# Nanobody substitutions against a Streptomyces DUF6415 protein

The target is a DUF6415 family natural product biosynthesis protein from Streptomyces.

Target sequence: MAPLTPAVPSKDEALAIIDQALAWDLDGPGPPTAVLALEVSERLTIYGRVLAADLRTLCASAPADLDADHGAQAALGEAAGRLYLPPPYYGTAQSIGRRAQNIARLVQALHTAVVRVSEEQARTGPTPLTHTDERHQH

Starting nanobody, numbered sequentially along the chain: EVQLVESGGGLVQPGGSLTLSCAASGFDIKGYFVAWYRQAPGKKRELVAGVNPDGEPFYMDSVKGRFTISRDNAKNSVYLQMNSLRAEDTAVYYCAARQSYYDSSYYWGQGTLVTVSS

Folding the sequences together gives this model.
Amino acid sequence: MAPLTPAVPSKDEALAIIDQALAWDLDGPGPPTAVLALEVSERLTIYGRVLAADLRTLCASAPADLDADHGAQAALGEAAGRLYLPPPYYGTAQSIGRRAQNIARLVQALHTAVVRVSEEQARTGPTPLTHTDERHQH
Amino acid sequence: EVQLVESGGGLVQPGGSLTLSCAASGFDIKGYFVAWYRQAPGKKRELVAGVNPDGEPFYMDSVKGRFTISRDNAKNSVYLQMNSLRAEDTAVYYCAARQSYYDSSYYWGQGTLVTVSS
């Protein structure tokens, strides 16, 4: 019997799952169980793949700015590698938890990239060149 | 000053080898996801290989078996050993790094050119 396709988390669900994963103290006395860490990893992987597909579509239609495009290409590149690694069937709870946290950070990077590309494509103002809101200059 | 500096690019014949280096300064590379990307003329930048903070490497299919990524935290560096080079490996190679929970930005190097030509 083929396994059921897991449901894609909503954005609000994914954000809550990210917060849960990043709150784990993997070096402390209470890491998550392996079952929980695997479930979190799987749900974030599914969400991340959908988000990466959306980002690819967004970038293909109108790449606008070097910085936003570079950030998007970096995040898409990492997604192509990380989101397609084999499941950690033989890992410890700690190692599976660390994998889940790495996926959570990638999903945050993908979300940031979507926002930045969308904002760049929406801008037409007199000073659109200040799309960088960095605290240090280049 | 936070920097990633790539080096080791050059002209090489098909079937040859090169080792690229990515040296970090102004921050500790330990704990960072680090990857090599490349950009051929007229093409988008693409992932080549990456290495997690734990030292686990991964490779895109186009380079599996030919390229090896490694990290040396004591030297604050990441390396890409490229063997059996082909003309289609010609590109500017970039190193990129990311870590922060609350900062999802990537640091980029300036790139190093690899030309594979007869």
């Amino acid at each position: 019997m083929a396994p059921l396709t897991p449901a894609v988390p909503s954005k609000d669900e994914a954000l809550a799952i990210i917060d849960q994963a990043l709150a784990w103290d993997l070096d402390g006395p209470g890491p998550p169980t392996a079952v929980l860490a695997l479930e979190v990893s799987e749900r974030l992987t599914i969400y991340g793949r959908v988000l990466a597909a959306d980002l690819r579509t967004l970038c293909a239609s109108a790449p606008a700015d070097l910085d936003a495009d570079h950030g998007a290409q970096a995040a898409l590149g990492e997604a192509a590698g990380r989101l397609y690694l084999p499941p950690p069937y033989y890992g410890t709870a700690q190692s599976i938890g660390r994998r889940a946290q790495n996926i959570a950070r990638l999903v945050q990077a993908l979300h940031t990239a979507v926002v930045r590309v969308s904002e760049e494509q929406a801008r037409t103002g007199p000073t659109p060149l200040t799309h960088t809101d960095e605290r240090h200059q280049h | 000053e936070v920097q990633l500096v790539e080096s080791g690019g050059g002209l090489v014949q098909p079937g040859g080898s090169l080792t690229l280096s990515c040296a970090a300064s102004g921050f500790d590379i330990k704990g960072y996801f680090v990857a090599w990307y490349r950009q051929a003329p007229g093409k988008k930048r693409e992932l080549v290989a990456g290495v997690n903070p734990d030292g686990e490497p991964f490779y895109m299919d186009s380079v599996k078996g030919r390229f090896t990524i490694s990290r040396d935290n004591a030297k604050n560096s990441v390396y890409l050993q490229m063997n059996s080079l082909r003309a289609e490996d010609t590109a500017v190679y970039y190193c990129a790094a990311r870590q922060s929970y609350y900062d999802s930005s990537y640091y980029w190097g300036q790139g190093t050119l690899v030309t594979v030509s007869s």

All structures and binding outcomes here are computed predictions, not measurements.

## CDR2 and CDR3 against the target's helices

Mutant 1. Does F58A, in CDR2, weaken or strengthen the binder's predicted grip on the target?

Result: It weakens it greatly. Binder F58 rests on target G81, where the lack of a side chain leaves helix backbone open to a flat ring. With alanine the binder cannot be placed reliably, probably because a methyl group cannot cover that patch. The start remains the running best.

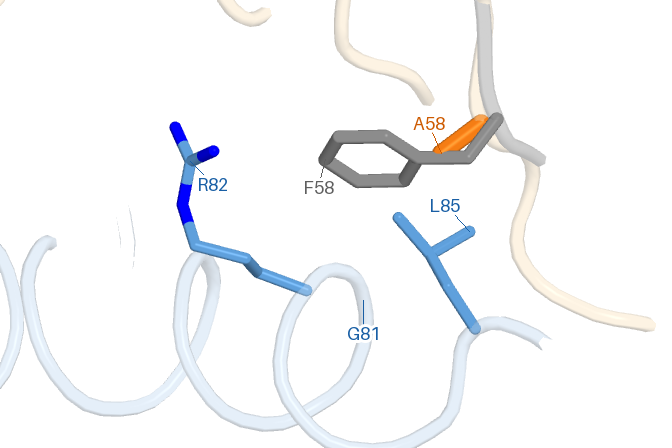
F58A laid onto the earlier pose, with the old side chain gray, the new one orange and target G81, R82 and L85 blue. Only one of the repeated predictions is pictured each time, with dashes for its possible hydrogen bonds; the text counts only contacts that most of the models share.

Mutant 2. Is the binder improved by N52T/R98V, in CDR2 and CDR3?

Result: It appears not; predicted binding worsens. Binder N52 hydrogen-bonds to target R82, whereas T52 finds no steady partner. Binder R98 forms a salt bridge with target E78, whereas V98 only touches target A74, and the pose shifts. Either lost polar contact could be responsible.

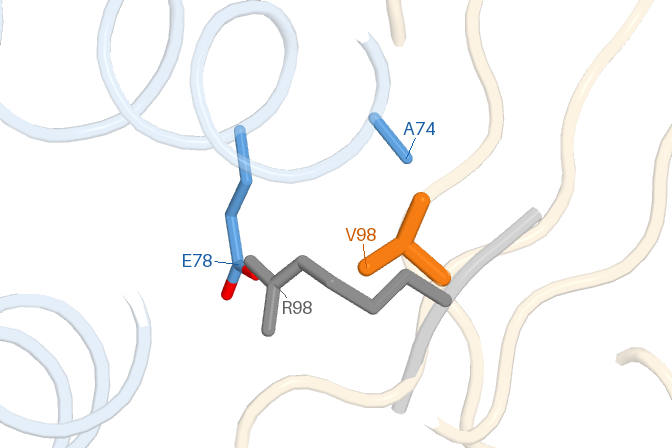
R98V near target A74 and E78, with the old binder laid onto the new pose.

Mutant 3. Suppose N52D/S104A, in CDR2 and CDR3, is present. Is a poorer binder predicted?

Result: No, a better one. Binder D52 turns the hydrogen bond with target R82 into a salt bridge and adds a hydrogen bond to target N102. Binder S104 touches target A109 and T112, while A104 here touches only A109. Charge pairing is a plausible cause, but neither substitution is tested alone. Both enter the running best.

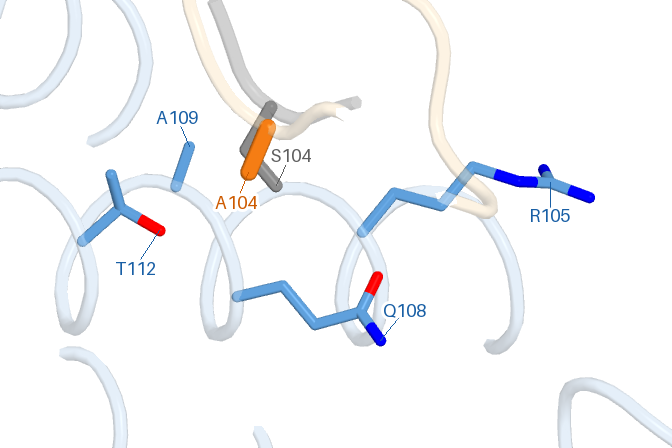
S104A beside target R105, Q108, A109 and T112.

Mutant 4. Is Y106Q, in CDR3, predicted to be affinity-enhancing, affinity-reducing or neutral?

Result: Strongly affinity-reducing. Binder Y106 lays its ring against target A74, A75 and A109 and hydrogen-bonds to target E78. The mutant has no dependable pose. Glutamine can form hydrogen bonds, but presumably cannot replace a broad ring over small alanines.

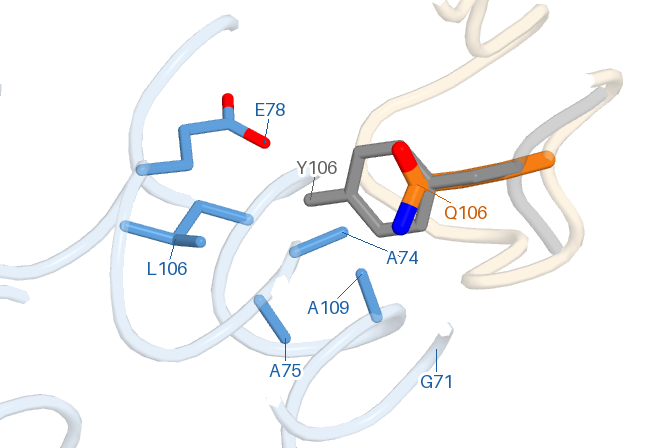
Y106Q laid onto the earlier pose, near target A74, A75, E78 and A109.

Mutant 5. Does D52T/F58Q, in CDR2, bring stronger predicted binding than the running best?

Result: No, it weakens sharply. The substitutions remove the charge paired with target R82 and the ring covering target G81 and R82, and no convincing complex emerges. Their effects cannot be separated, although F58A suggests that losing the ring could suffice.

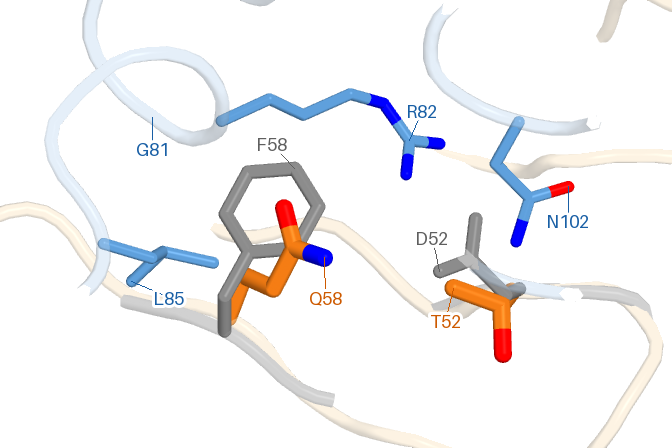
D52T/F58Q laid onto the earlier pose, near target G81, R82, L85 and N102.

Mutant 6. Any predicted binding penalty from Y106A, in CDR3?

Result: Yes, a large one. Alanine offers neither a ring for the target's alanine patch nor a hydroxyl for target E78, and the binder's placement becomes uncertain. Together with Y106Q, this suggests that the tyrosine anchors the interface.

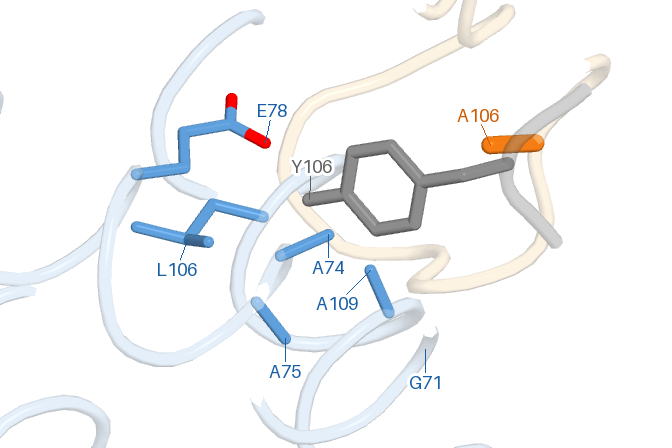
Y106A laid onto the earlier pose, near target A74, A75, E78 and A109.

## The CDR1 loop

Mutant 7. Does Y32N, in CDR1, loosen or tighten the modelled grip?

Result: It tightens it. Neither tyrosine nor asparagine at binder position 32 touches the target steadily, and a salt bridge between binder D54 and target R98 is lost, so the contacts do not explain the gain. Y32N joins N52D/S104A in the running best.

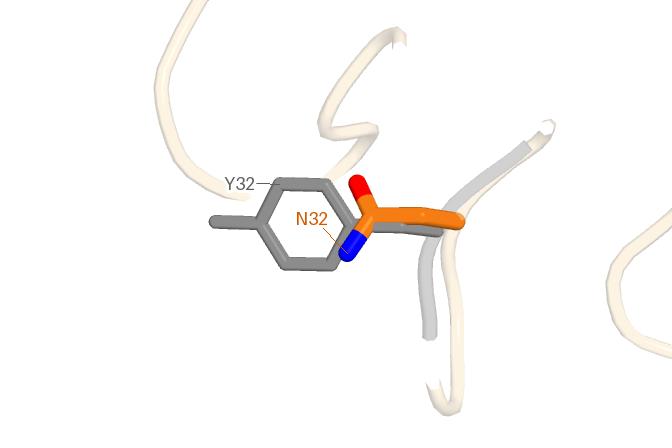
Y32N, with no target residue close enough to be drawn.

Mutant 8. Is the binder improved by F33V, in CDR1?

Result: It appears not; computed binding worsens. Binder F33 leans against target E78, and so does V33. Since the contact survives, the likely difference is that valine covers less of the glutamate side chain than a ring does.

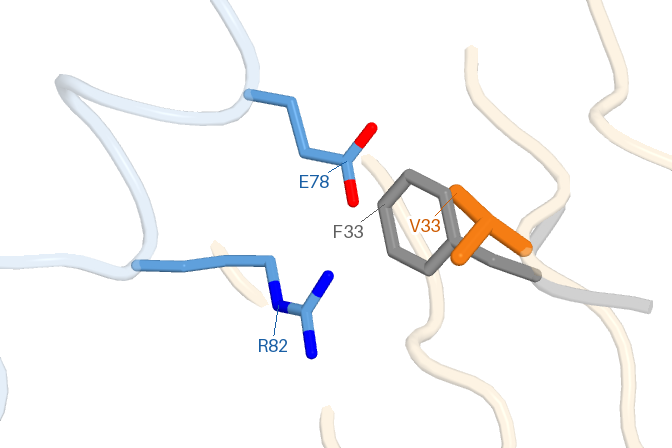
F33V beside target E78 and R82.

## CDR3 and the surface around target E78

Mutant 9. Suppose the binder carries R98W, in CDR3. Is it expected to become a poorer binder?

Result: Yes, a far poorer one. Binder R98 pairs with target E78, despite lying near the positive charge of target R82. W98 sits against target A109 instead, and the pose shifts, breaking contacts that include binder S105's hydrogen bond to target R116. Hydrophobic bulk seems a poor exchange for the salt bridge.

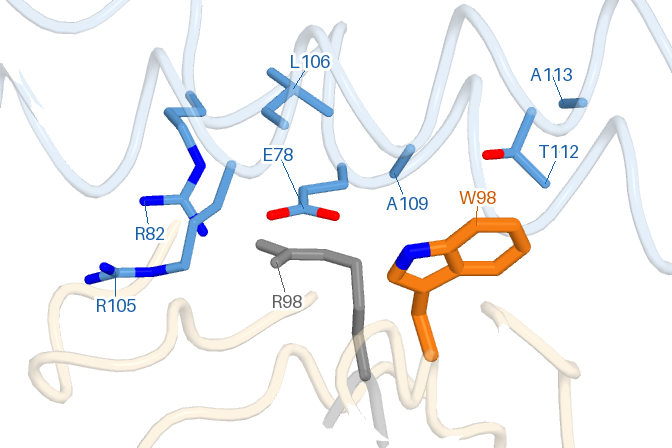
R98W among target residues including E78, R82, L106 and A109.

Mutant 10. Does A104G/Y106I, in CDR3, classify as affinity-enhancing, affinity-reducing or neutral?

Result: Markedly affinity-reducing, by prediction. In the running best, binder A104 meets target T112, while binder Y106 covers target A74 and A75 and bonds to E78. G104 only grazes target T112 and R116, and I106 only brushes target G71 and A74. The earlier Y106 mutants point to the lost tyrosine, though glycine may also loosen the loop.

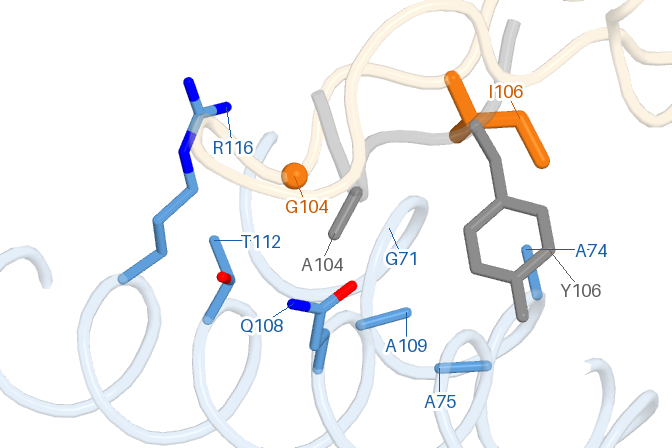
A104G/Y106I near target G71, A74, A75, T112 and R116.

## The loops along the helix bearing target G81 and R82

Mutant 11. Does F33A/F58T, in CDR1 and CDR2, give stronger binding than the running best?

Result: No, predicted binding is much weaker. Both rings are gone, one from target E78 and the other from target G81 and R82, and no trustworthy pose is found. This agrees with the losses from single substitutions at each position.

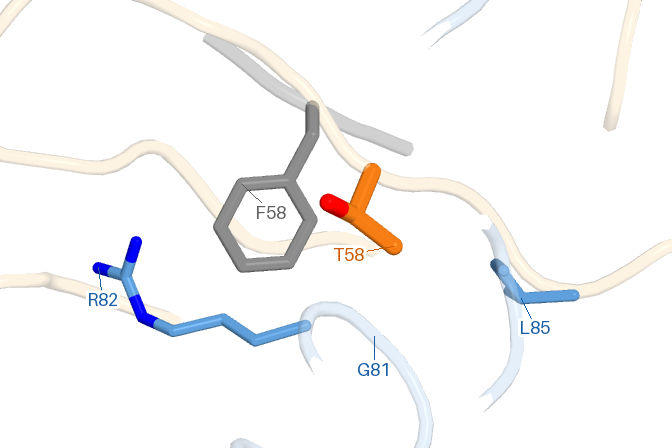
F58T beside target G81, R82 and L85.

Mutant 12. Any computed binding penalty from D52Y/D54E, in CDR2?

Result: Essentially none, and no bonus either. In the current model, binder D52 simply rests against target R82. Y52 touches target G81 and R82, while binder F58 loses its R82 contact. Binder D54 hardly reaches target R98, but the longer E54 forms a salt bridge with target R82. Gains and losses may cancel, and the running best is unchanged.

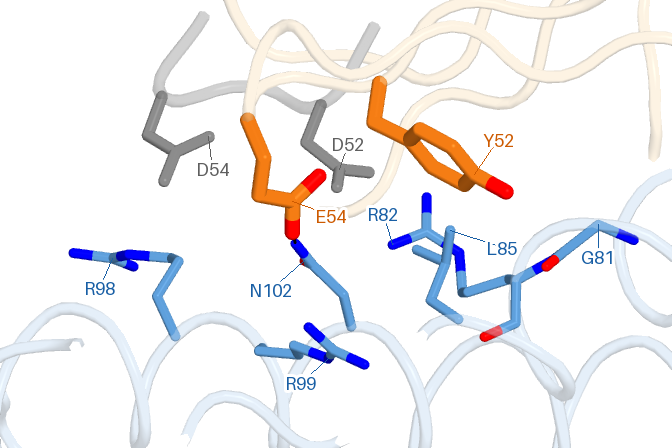
D52Y/D54E near target G81, R82, R98 and N102.

Mutant 13. Does F58V/Y106A, in CDR2 and CDR3, weaken or strengthen the predicted grip?

Result: It weakens it severely. Binder V58 keeps target G81 but loses R82, and binder A106 merely skims target G71 and A74, with no bond to E78. New salt bridges, from binder E56 to target R99 and binder D103 to target R116, apparently cannot make up for the two rings.

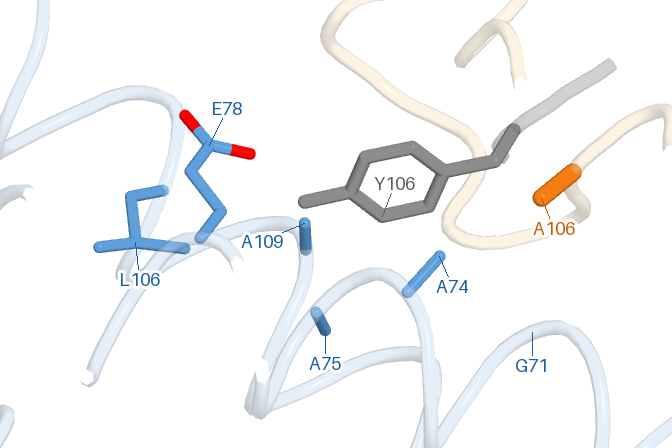
Y106A near target G71, A74, A75 and E78.

Mutant 14. Is the binder improved by D52Y alone, in CDR2?

Result: It appears not; modelled binding is far worse. Binder Y52 touches target E78 as well as R82, but carries no negative charge, and binder F58 again loses target R82. Mutant 12 differs only by D54E, so that substitution offsets the tyrosine's cost, probably by returning an acid to target R82.

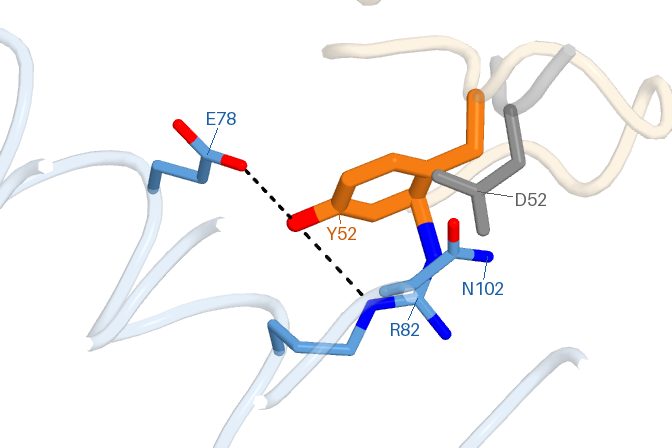
D52Y beside target E78, R82 and N102.

Mutant 15. Suppose F33L, in CDR1, is present. Is the binder predicted to be poorer?

Result: Yes, much poorer. Like phenylalanine and valine, leucine touches target E78, so the contacts do not explain the size of the loss. That both aliphatic replacements do worse suggests a preference for a flat ring.

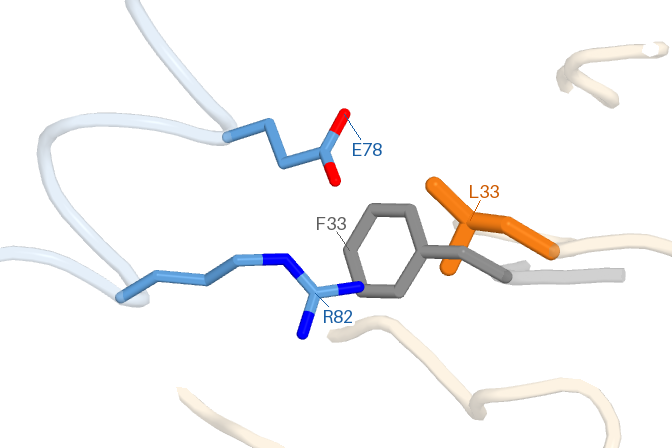
F33L beside target E78 and R82.

## The interface as a whole

The best design overall is mutant 7, carrying Y32N/N52D/S104A. It is predicted to bind far better than the start, with a confidently modelled interface.

Final sequence: EVQLVESGGGLVQPGGSLTLSCAASGFDIKGNFVAWYRQAPGKKRELVAGVDPDGEPFYMDSVKGRFTISRDNAKNSVYLQMNSLRAEDTAVYYCAARQSYYDASYYWGQGTLVTVSS

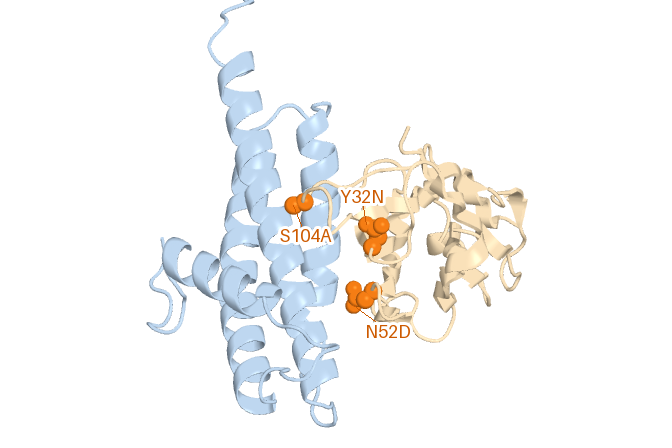
The final complex, with the target pale blue, the binder pale orange and the side chains of Y32N/N52D/S104A as orange spheres.

The predictions favor three aromatic binder residues along one target helix: Y106 over target A74 and A75 with a hydrogen bond to E78, F33 against target E78, and F58 over target G81 and R82. The binder's framework residues Y37, L47 and W108 also touch this helix, but are untested.

They also favor matched charges: arginine at binder position 98 for target E78, and an acid near target R82, supplied by binder D52 or, alongside Y52, by E54. Binder N32 helps for reasons the contacts do not show, and the separate contribution of binder A104 is unknown.

The substitutions to avoid are non-aromatic residues at binder positions 33, 58 and 106, hydrophobic replacements for binder R98, and removal of binder D52 without another acid to meet target R82.